# Antibody variants against a Moraxellaceae 8-oxo-dGTP diphosphatase

The target is 8-oxo-dGTP diphosphatase from Moraxellaceae: MSVISVVAAVIKHDDKYLCAQRKRSKFEYLSYKFEFPGGKVESNETHEQALHREILEELDAHIEIVSILKKIEHQYPDFKVHITFYRCSIYEKESIKKVEHNNLSWLTKQELHELDWAEADIPIIRLL

The starting antibody Fv, numbered sequentially along its heavy (H:) and light (L:) chains, is: VH: QVQLQESGPGLVKPSQTLSLTCSFSGFLFNTLSQGIGWIRQPSGKGLEWLAYILVNDEKYYNPSLKSRLTISKDTSKNQVSLKITSVTAADTAVYFCARLPTNIILYWGQGTLVTVSS VL: DIQMTQSTSSLSASVGDRVTITCRASQRVSYLLAWYQQKPGKAVKLLIYYIRYLFSGVPSRFSGSGSGTDYTLTISSLQQEDFATYFCQQGLGNTITFGQGTKLEIK

Predicted complex (target, then binder):
């Protein structure tokens, strides 16, 4: 069973959080689920470098990484994931572009509970 | 407005310790992605990174100079300091303070010249 | 250590020219490549970060490109104020190294 190291950005602006809907996945339990944007850590980079890279690739945006929010270990049917979630801010939310996701939404913390989240991301909602 | 201001001795004798201070304003040094560091440039030559320090007090040094360098911060004074021990004429340079997230330098100070001479 | 090489130390060009400055890394630097401009007696300033993103206030005639180990800075139509020395820089991991610089001179 492979273990994947992942970083994710909890981007907050004006009391709203950026939520990203995945595209179709070969793993049904991830297909079209909502997530906090991020991705796999590649070799030779720090976790923070990986997060900046993923946000540039997925959103064409520049974030400020404020702090570590939570480290989550989650077992999916086909793989285990270790996710470090970071509190992030953004100066201009208009700079965000939908590059790799099916949909992007800015939602209040109350509205977050209405989305169909990827299972590993669910524990984060309660911390916000 | 982000501001970075270097201060240093101007002139230092060989074998002494060079001490530099960067005073900064216009931002809070309180996020994980923020770093403050030092770069130098000998006259007519290229840029050489020396060190940087992060908010969580992690410190990184140019490996070729590490044994002579000490970086520290005083967040209550908005200052970052660099010490270079056992200086020689090769340490004569303009010294820049820099603000850098994830090792890309967004803002540079104006620089302060330090001359090592007997 | 990752070495950054700017093979051209000096380049002459005229106002209006398209200018390309190159930088080679000794190994992959991922996304963590930037370009800086330095004029005599002036502060060093950031032009391009993360290979291709234009820093705030930098004219659109500047652009960056590259992948793997080969990177370029391009000035599409050279202006009088663009005569300066240009440095590339990598920041992968926890170290920072610069290229030697390319001085762009008026012809």
């Amino acid at each position: 069973m492979s273990v994947i190291s992942v970083v994710a950005a909890v981007i907050k602006h004006d009391d709203k959080y950026l939520c990203a809907q995945r595209k179709r996945s070969k793993f049904e339990y991830l297909s079209y689920k909502f997530e906090f944007p991020g991705g796999k850590v590649e070799s030779n980079e720090t976790h923070e470098q990986a997060l900046h890279r993923e946000i540039l690739e997925e959103l064409d945006a520049h974030i400020e990484i404020v702090s570590i929010l939570k480290k989550i270990e989650h077992q999916y049917p086909d793989f285990k994931v270790h996710i470090t979630f970071y509190r992030c801010s953004i100066y201009e939310k208009e700079s965000i572009k939908k590059v790799e996701h099916n949909n992007l939404s800015w939602l209040t913390k109350q509205e977050l509970h209405e989305l169909d989240w990827a299972e590993a991301d669910i524990p984060i909602i309660r911390l916000l | 407005q982000v501001q970075l201001q270097e201060s240093g001795p101007g002139l230092v004798k060989p074998s002494q310790t060079l001490s530099l201070t960067c005073s900064f304003s216009g931002f809070l040094f309180n996020t994980l992605s923020q770093g403050i560091g030092w770069i130098r440039q000998p006259s007519g030559k290229g840029l050489e990174w020396l060190a940087y320090i992060l908010v969580n007090d992690e410190k990184y040094y140019n490996p070729s100079l590490k044994s002579r360098l000490t970086i520290s911060k005083d967040t209550s004074k908005n200052q970052v300091s660099l010490k270079i021990t056992s200086v020689t004429a090769a340490d004569t340079a303009v010294y820049f303070c820099a603000r850098l997230p994830t090792n890309i330098i967004l803002y540079w100070g104006q620089g302060t010249l330090v001359t090592v001479s007997s | 250590d990752i070495q950054m090489t700017q093979s051209t130390s000096s380049l002459s060009a005229s106002v209006g020219d398209r200018v390309t400055i190159t930088c080679r890394a000794s190994q992959r630097v991922s996304y963590l490549l930037a370009w800086y401009q330095q004029k005599p007696g002036k502060a060093v300033k950031l032009l391009i970060y993360y290979i291709r993103y234009l820093f705030s206030g930098v004219p659109s005639r500047f652009s960056g490109s590259g992948s793997g180990t080969d990177y370029t800075l391009t000035i599409s139509s050279l202006q009088q104020e663009d005569f300066a020395t240009y440095f590339c820089q990598q920041g992968l991991g926890n170290t920072i190294t610069f290229g030697q610089g390319t001085k762009l001179e008026i012809k």

All structures and effects on binding described here are computed predictions, not measurements.

## 1. What does H:T31->V do in CDR-H1?

This mutant is predicted to bind much more weakly than the starting design, which remains the reference. H:T31 hydrogen-bonds to target E64 and rests against E64 and V66. Valine has a similar shape but no hydroxyl, so losing that bond is a plausible cause. The mutant cannot be placed on the target with confidence, however, so its contacts are unknown.

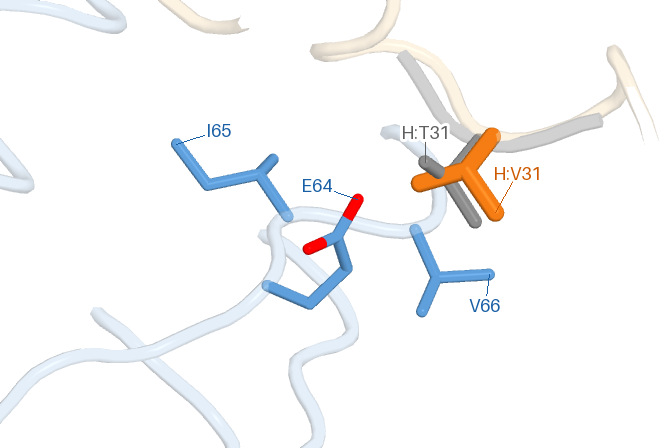
H:T31->V beside target E64, I65 and V66, with the old side chain gray, the new one orange and target residues blue. Dashes in these pictures mark polar contacts in a single prediction; the description keeps to bonds found in a majority of the models.

## 2. How does H:T102->N in CDR-H3 fare?

The modelled interaction gets much stronger, and this mutant becomes the reference. Both side chains lie against target H52, and the contact changes occur elsewhere. L:Y31 gains a hydrogen bond to the backbone of target Q49 and a contact with H52, while leaving E57. H:S33 loses its hydrogen bond to target E64, and L:Y53 its contact with target L56. Asparagine, unbranched near the backbone, may let the surrounding loops settle better against the target helix.

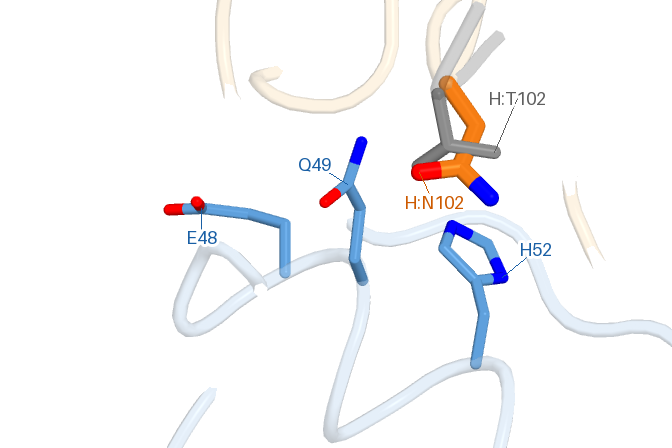
H:T102->N with target E48, Q49 and H52.

## 3. What follows from H:L106->D in CDR-H3?

The edit is predicted to be beneficial and joins H:N102 in the reference. Neither leucine nor aspartate keeps a steady contact with the target. Elsewhere, L:Y53 regains target L56, and H:S33 loses its side-chain hydrogen bond to the backbone of target I65. These shifts do not clearly explain the gain, though a charged residue in place of a hydrophobic one could alter how the loop sits.

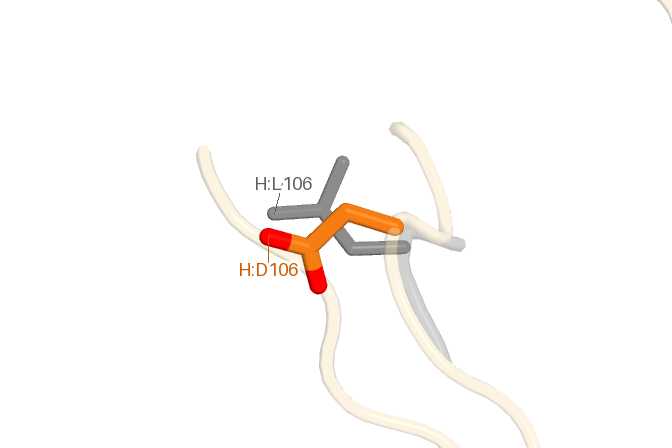
H:L106->D, with no target residue near enough to show.

## 4. What is the effect of H:N102->E?

Predicted binding is much weaker, so asparagine stays. Glutamate keeps the contact with target H52 and adds a hydrogen bond to it, while L:Y50 reaches target H62. However, the backbone hydrogen bond between H:S33 and target I65 disappears. The longer side chain may displace CDR-H1, and its negative charge may be unwelcome near target E48.

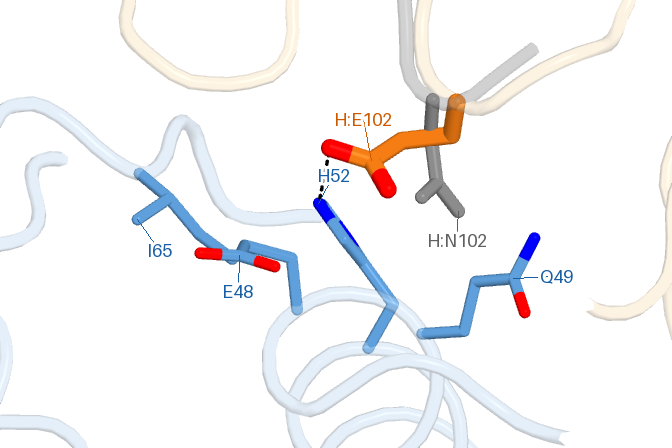
H:N102->E among target E48, Q49, H52 and I65.

## 5. How does CDR-H1 respond to H:N30->I?

The edit is predicted to be deleterious and is dropped. Either residue only grazes target V66, but with isoleucine, H:T31 loses its contact with V66 and H:S33 its backbone pairing with target I65. This suggests that H:N30 helps shape the loop so that its neighbors can reach the target.

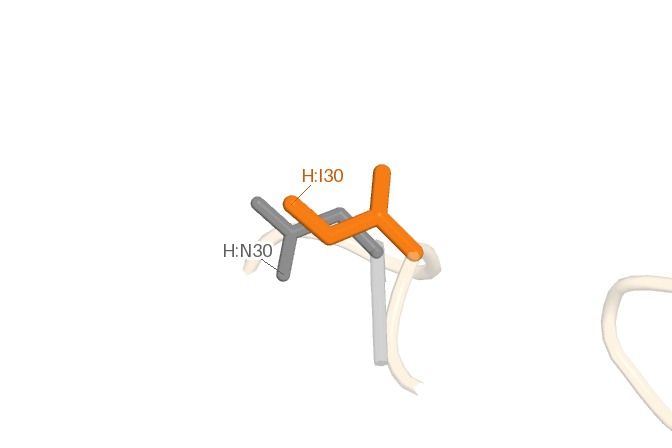
H:N30->I, with no target residue close enough to draw.

## 6. What happens with H:P101->F in CDR-H3?

This mutant is predicted to bind more tightly and becomes the reference. Proline has no lasting contact with the target, whereas phenylalanine lies against target H52 and E64. H:S33 recovers its side-chain bond to the backbone of target I65, and H:L32 exchanges a contact with target E48 for one with V66. The aromatic ring probably fills space between the target's helix and strand.

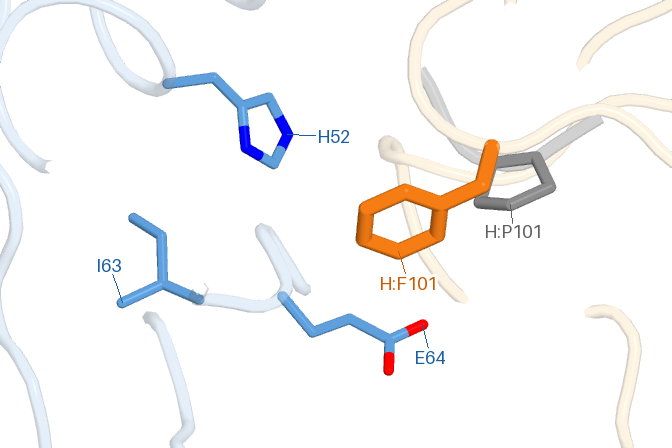
H:P101->F beside target H52, I63 and E64.

## 7. What does H:Y60->H do in CDR-H2?

The edit is predicted to be neutral, and the reference keeps tyrosine. Neither ring steadily engages the target, and no other contacts change, as would be expected for a position outside the interface.

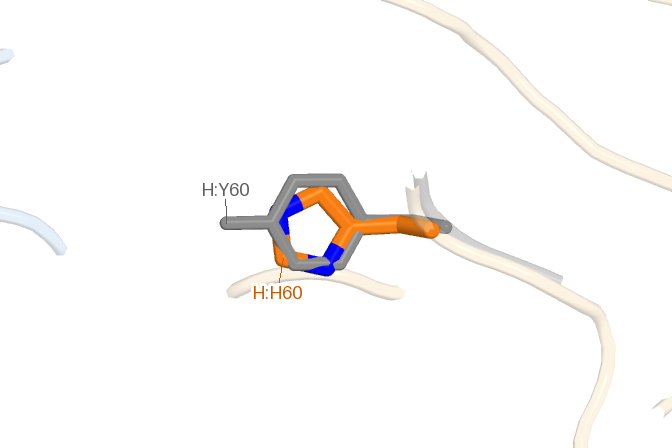
H:Y60->H, with no target residue within drawing range.

## 8. How does H:F101->H compare with the reference?

The modelled interaction is about as strong as before, and phenylalanine is retained. Histidine replaces the packing against target H52 and E64 with a hydrogen bond to E64. The polar bond appears to make up for the lost packing, so either aromatic side chain can serve here.

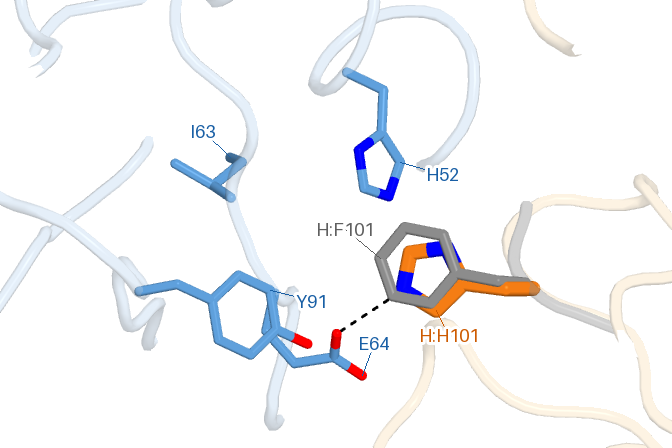
H:F101->H with target H52, I63, E64 and Y91.

## 9. What comes of H:L32->M in CDR-H1?

This mutant is predicted to bind more weakly and is set aside. H:L32 forms backbone hydrogen bonds with target I65 and V66 and nestles against I65, V66, S67 and Y86. Methionine keeps all of these and also reaches target E48 and I68, but neighboring H:S33 loses its backbone pairing with I65. The extra reach seems to come at the cost of the loop's alignment with the strand.

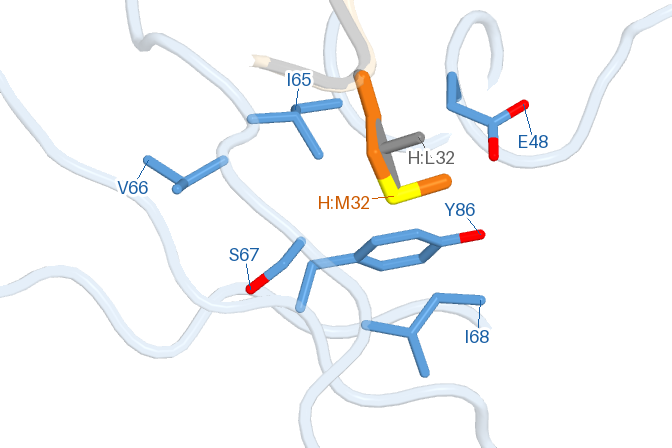
H:L32->M among target E48, I65, V66, S67, I68 and Y86.

## 10. What does H:L32->Y do at the same position?

The modelled interaction gets much weaker, so leucine stays. Tyrosine also reaches target E48 and I68, but gives up both the backbone bond and the packing with V66. H:T31 loses V66 too, and H:S33 loses its hydrogen bonds to target I65. The bulky, rigid ring probably pushes the loop off the strand more than flexible methionine does.

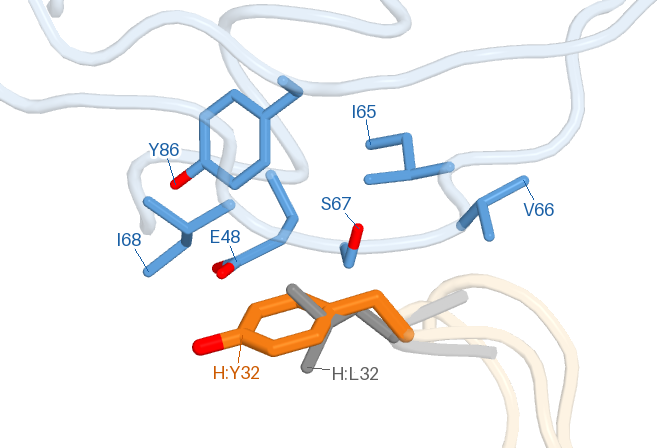
H:L32->Y among target E48, I65, V66, S67, I68 and Y86.

## 11. How does L:G91->P in CDR-L3 fare?

The edit is predicted to be strongly deleterious and is not kept. The backbone hydrogen bond from this position to target Q49 survives, while target H52 switches its hydrogen bond from H:S33 to H:N102. That exchange does not readily explain so large an effect. Proline restricts the backbone far more than glycine and may strain the loop.

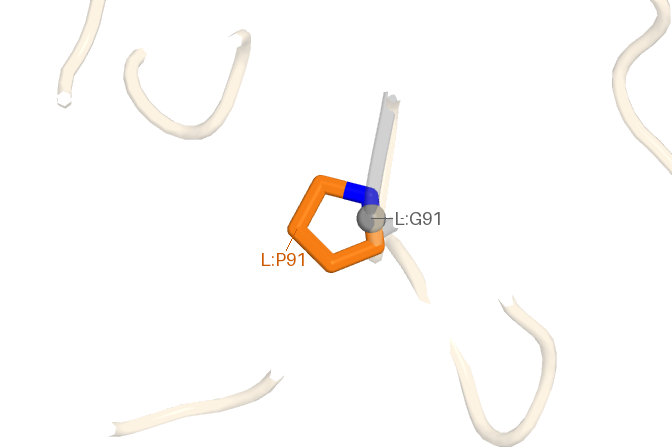
L:G91->P, with no target residue close enough to be drawn.

## 12. What is the effect of H:N102->Q?

This mutant is predicted to bind much more weakly, leaving the reference unchanged. Glutamine, a methylene longer than asparagine, touches target E48 as well as H52. L:Y31 and L:Y50 gain contacts with target Q49 and H62, respectively, but H:L32 stops packing against target I65 and H:F101 against target E64. Since uncharged glutamine fares poorly as glutamate does, length is a likelier shared problem than charge.

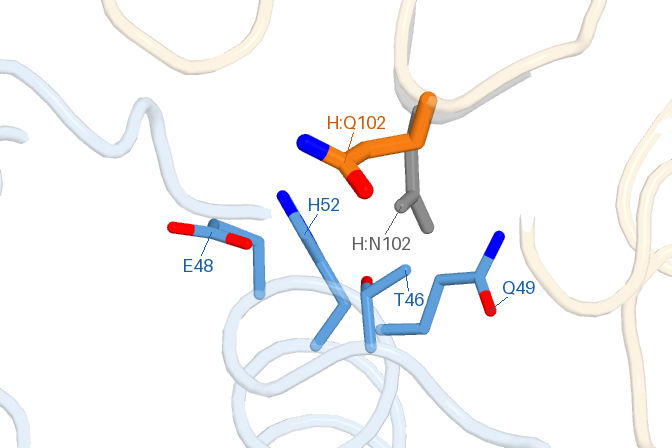
H:N102->Q near target T46, E48, Q49 and H52.

## 13. What happens with H:N102->Y?

The modelled interaction becomes far weaker, and asparagine is again retained. Tyrosine extends beyond target H52 to E48 and I65 and hydrogen-bonds to the backbone of I63 and I65, while L:Y50 gains a contact with H52. Meanwhile, H:L32 loses its packing with target I65, and target H52 loses its hydrogen bond with H:S33 and its contact with H:F101. The large ring seems to win its contacts by displacing its neighbors.

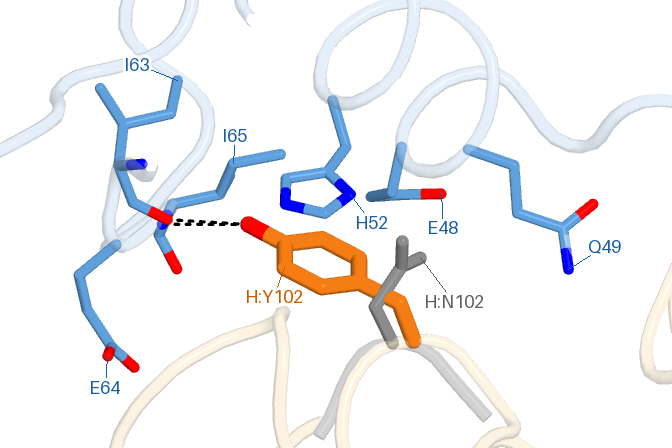
H:N102->Y with target E48, Q49, H52, I63, E64 and I65.

## 14. What follows from H:F101->V?

The edit is predicted to be deleterious, so phenylalanine remains. The ring's contacts with target H52 and E64 vanish, as does the side-chain bond from H:S33 to the backbone of target I65. A new salt bridge from L:R52 to target D60 and packing of L:Y31 against target Q49 apparently do not compensate. Like proline, valine is probably too short to reach the target from here.

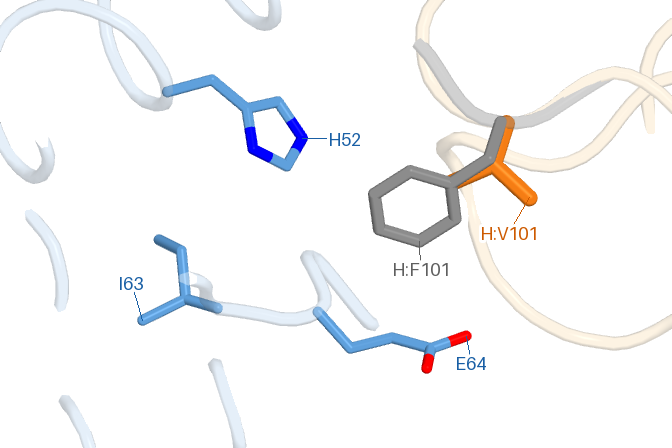
H:F101->V beside target H52, I63 and E64.

## 15. How does CDR-L1 respond to L:L32->F?

This mutant is predicted to bind much more weakly and is not carried forward. Both side chains rest against target Q49. With phenylalanine, however, L:Y31 loses its hydrogen bond to the Q49 backbone and touches target E57. H:S33 also loses its backbone pairing with target I65, and H:F101 its contact with target E64. Changes in both chains suggest that the larger residue shifts the seating of the whole Fv.

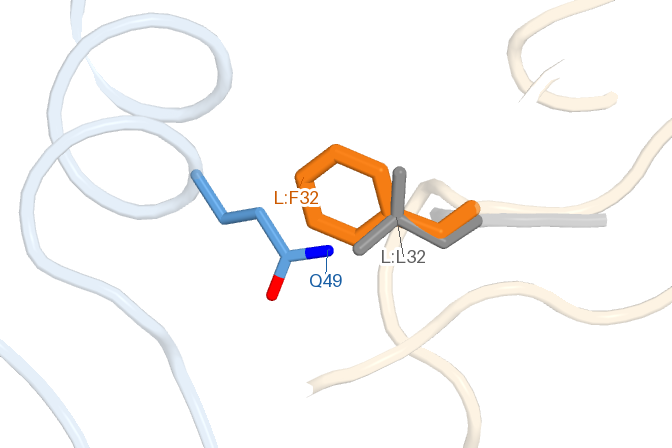
L:L32->F next to target Q49.

## Which design ranks highest?

Mutant 6, carrying H:P101->F/H:T102->N/H:L106->D, ranks highest and is predicted to bind much more tightly than the starting design. All three edits lie in CDR-H3.

Its sequence is: VH: QVQLQESGPGLVKPSQTLSLTCSFSGFLFNTLSQGIGWIRQPSGKGLEWLAYILVNDEKYYNPSLKSRLTISKDTSKNQVSLKITSVTAADTAVYFCARLFNNIIDYWGQGTLVTVSS VL: DIQMTQSTSSLSASVGDRVTITCRASQRVSYLLAWYQQKPGKAVKLLIYYIRYLFSGVPSRFSGSGSGTDYTLTISSLQQEDFATYFCQQGLGNTITFGQGTKLEIK

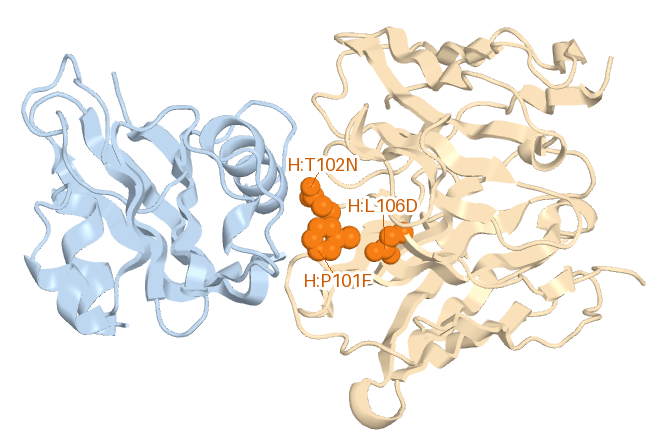
The whole final complex, with the target pale blue, the binder pale orange and the side chains that differ from the start as orange spheres.

## What does this target want from a binder?

The predictions favor a CDR-H1 that lies closely along the target strand from E64 to S67, held by backbone hydrogen bonds from H:L32 and H:S33. Threonine suits H:31, where its hydroxyl can bond to target E64, and leucine suits H:32 better than methionine or tyrosine. Around target H52, they favor an aromatic side chain at H:101, either phenylalanine or histidine, and the short amide of asparagine at H:102. Aspartate at H:106 and asparagine at H:30 are preferred to the hydrophobic alternatives tried, despite little or no direct contact.

In the modelled light chain, L:Y31, L:Y49, L:Y50 and L:Y53 cover target R53, L56 and H62, although no mutant tests these tyrosines. Target Q49 is held by L:L32 and the backbones of L:G91 and L:G93, and the predictions favor keeping leucine at L:32 and glycine at L:91.

They disfavor extra bulk at H:32, H:102 and L:32, valine at H:31, short nonaromatic residues at H:101, and proline at L:91. A side chain that touches more of the target can still weaken predicted binding, particularly when CDR-H1 loses some of its hold on the strand.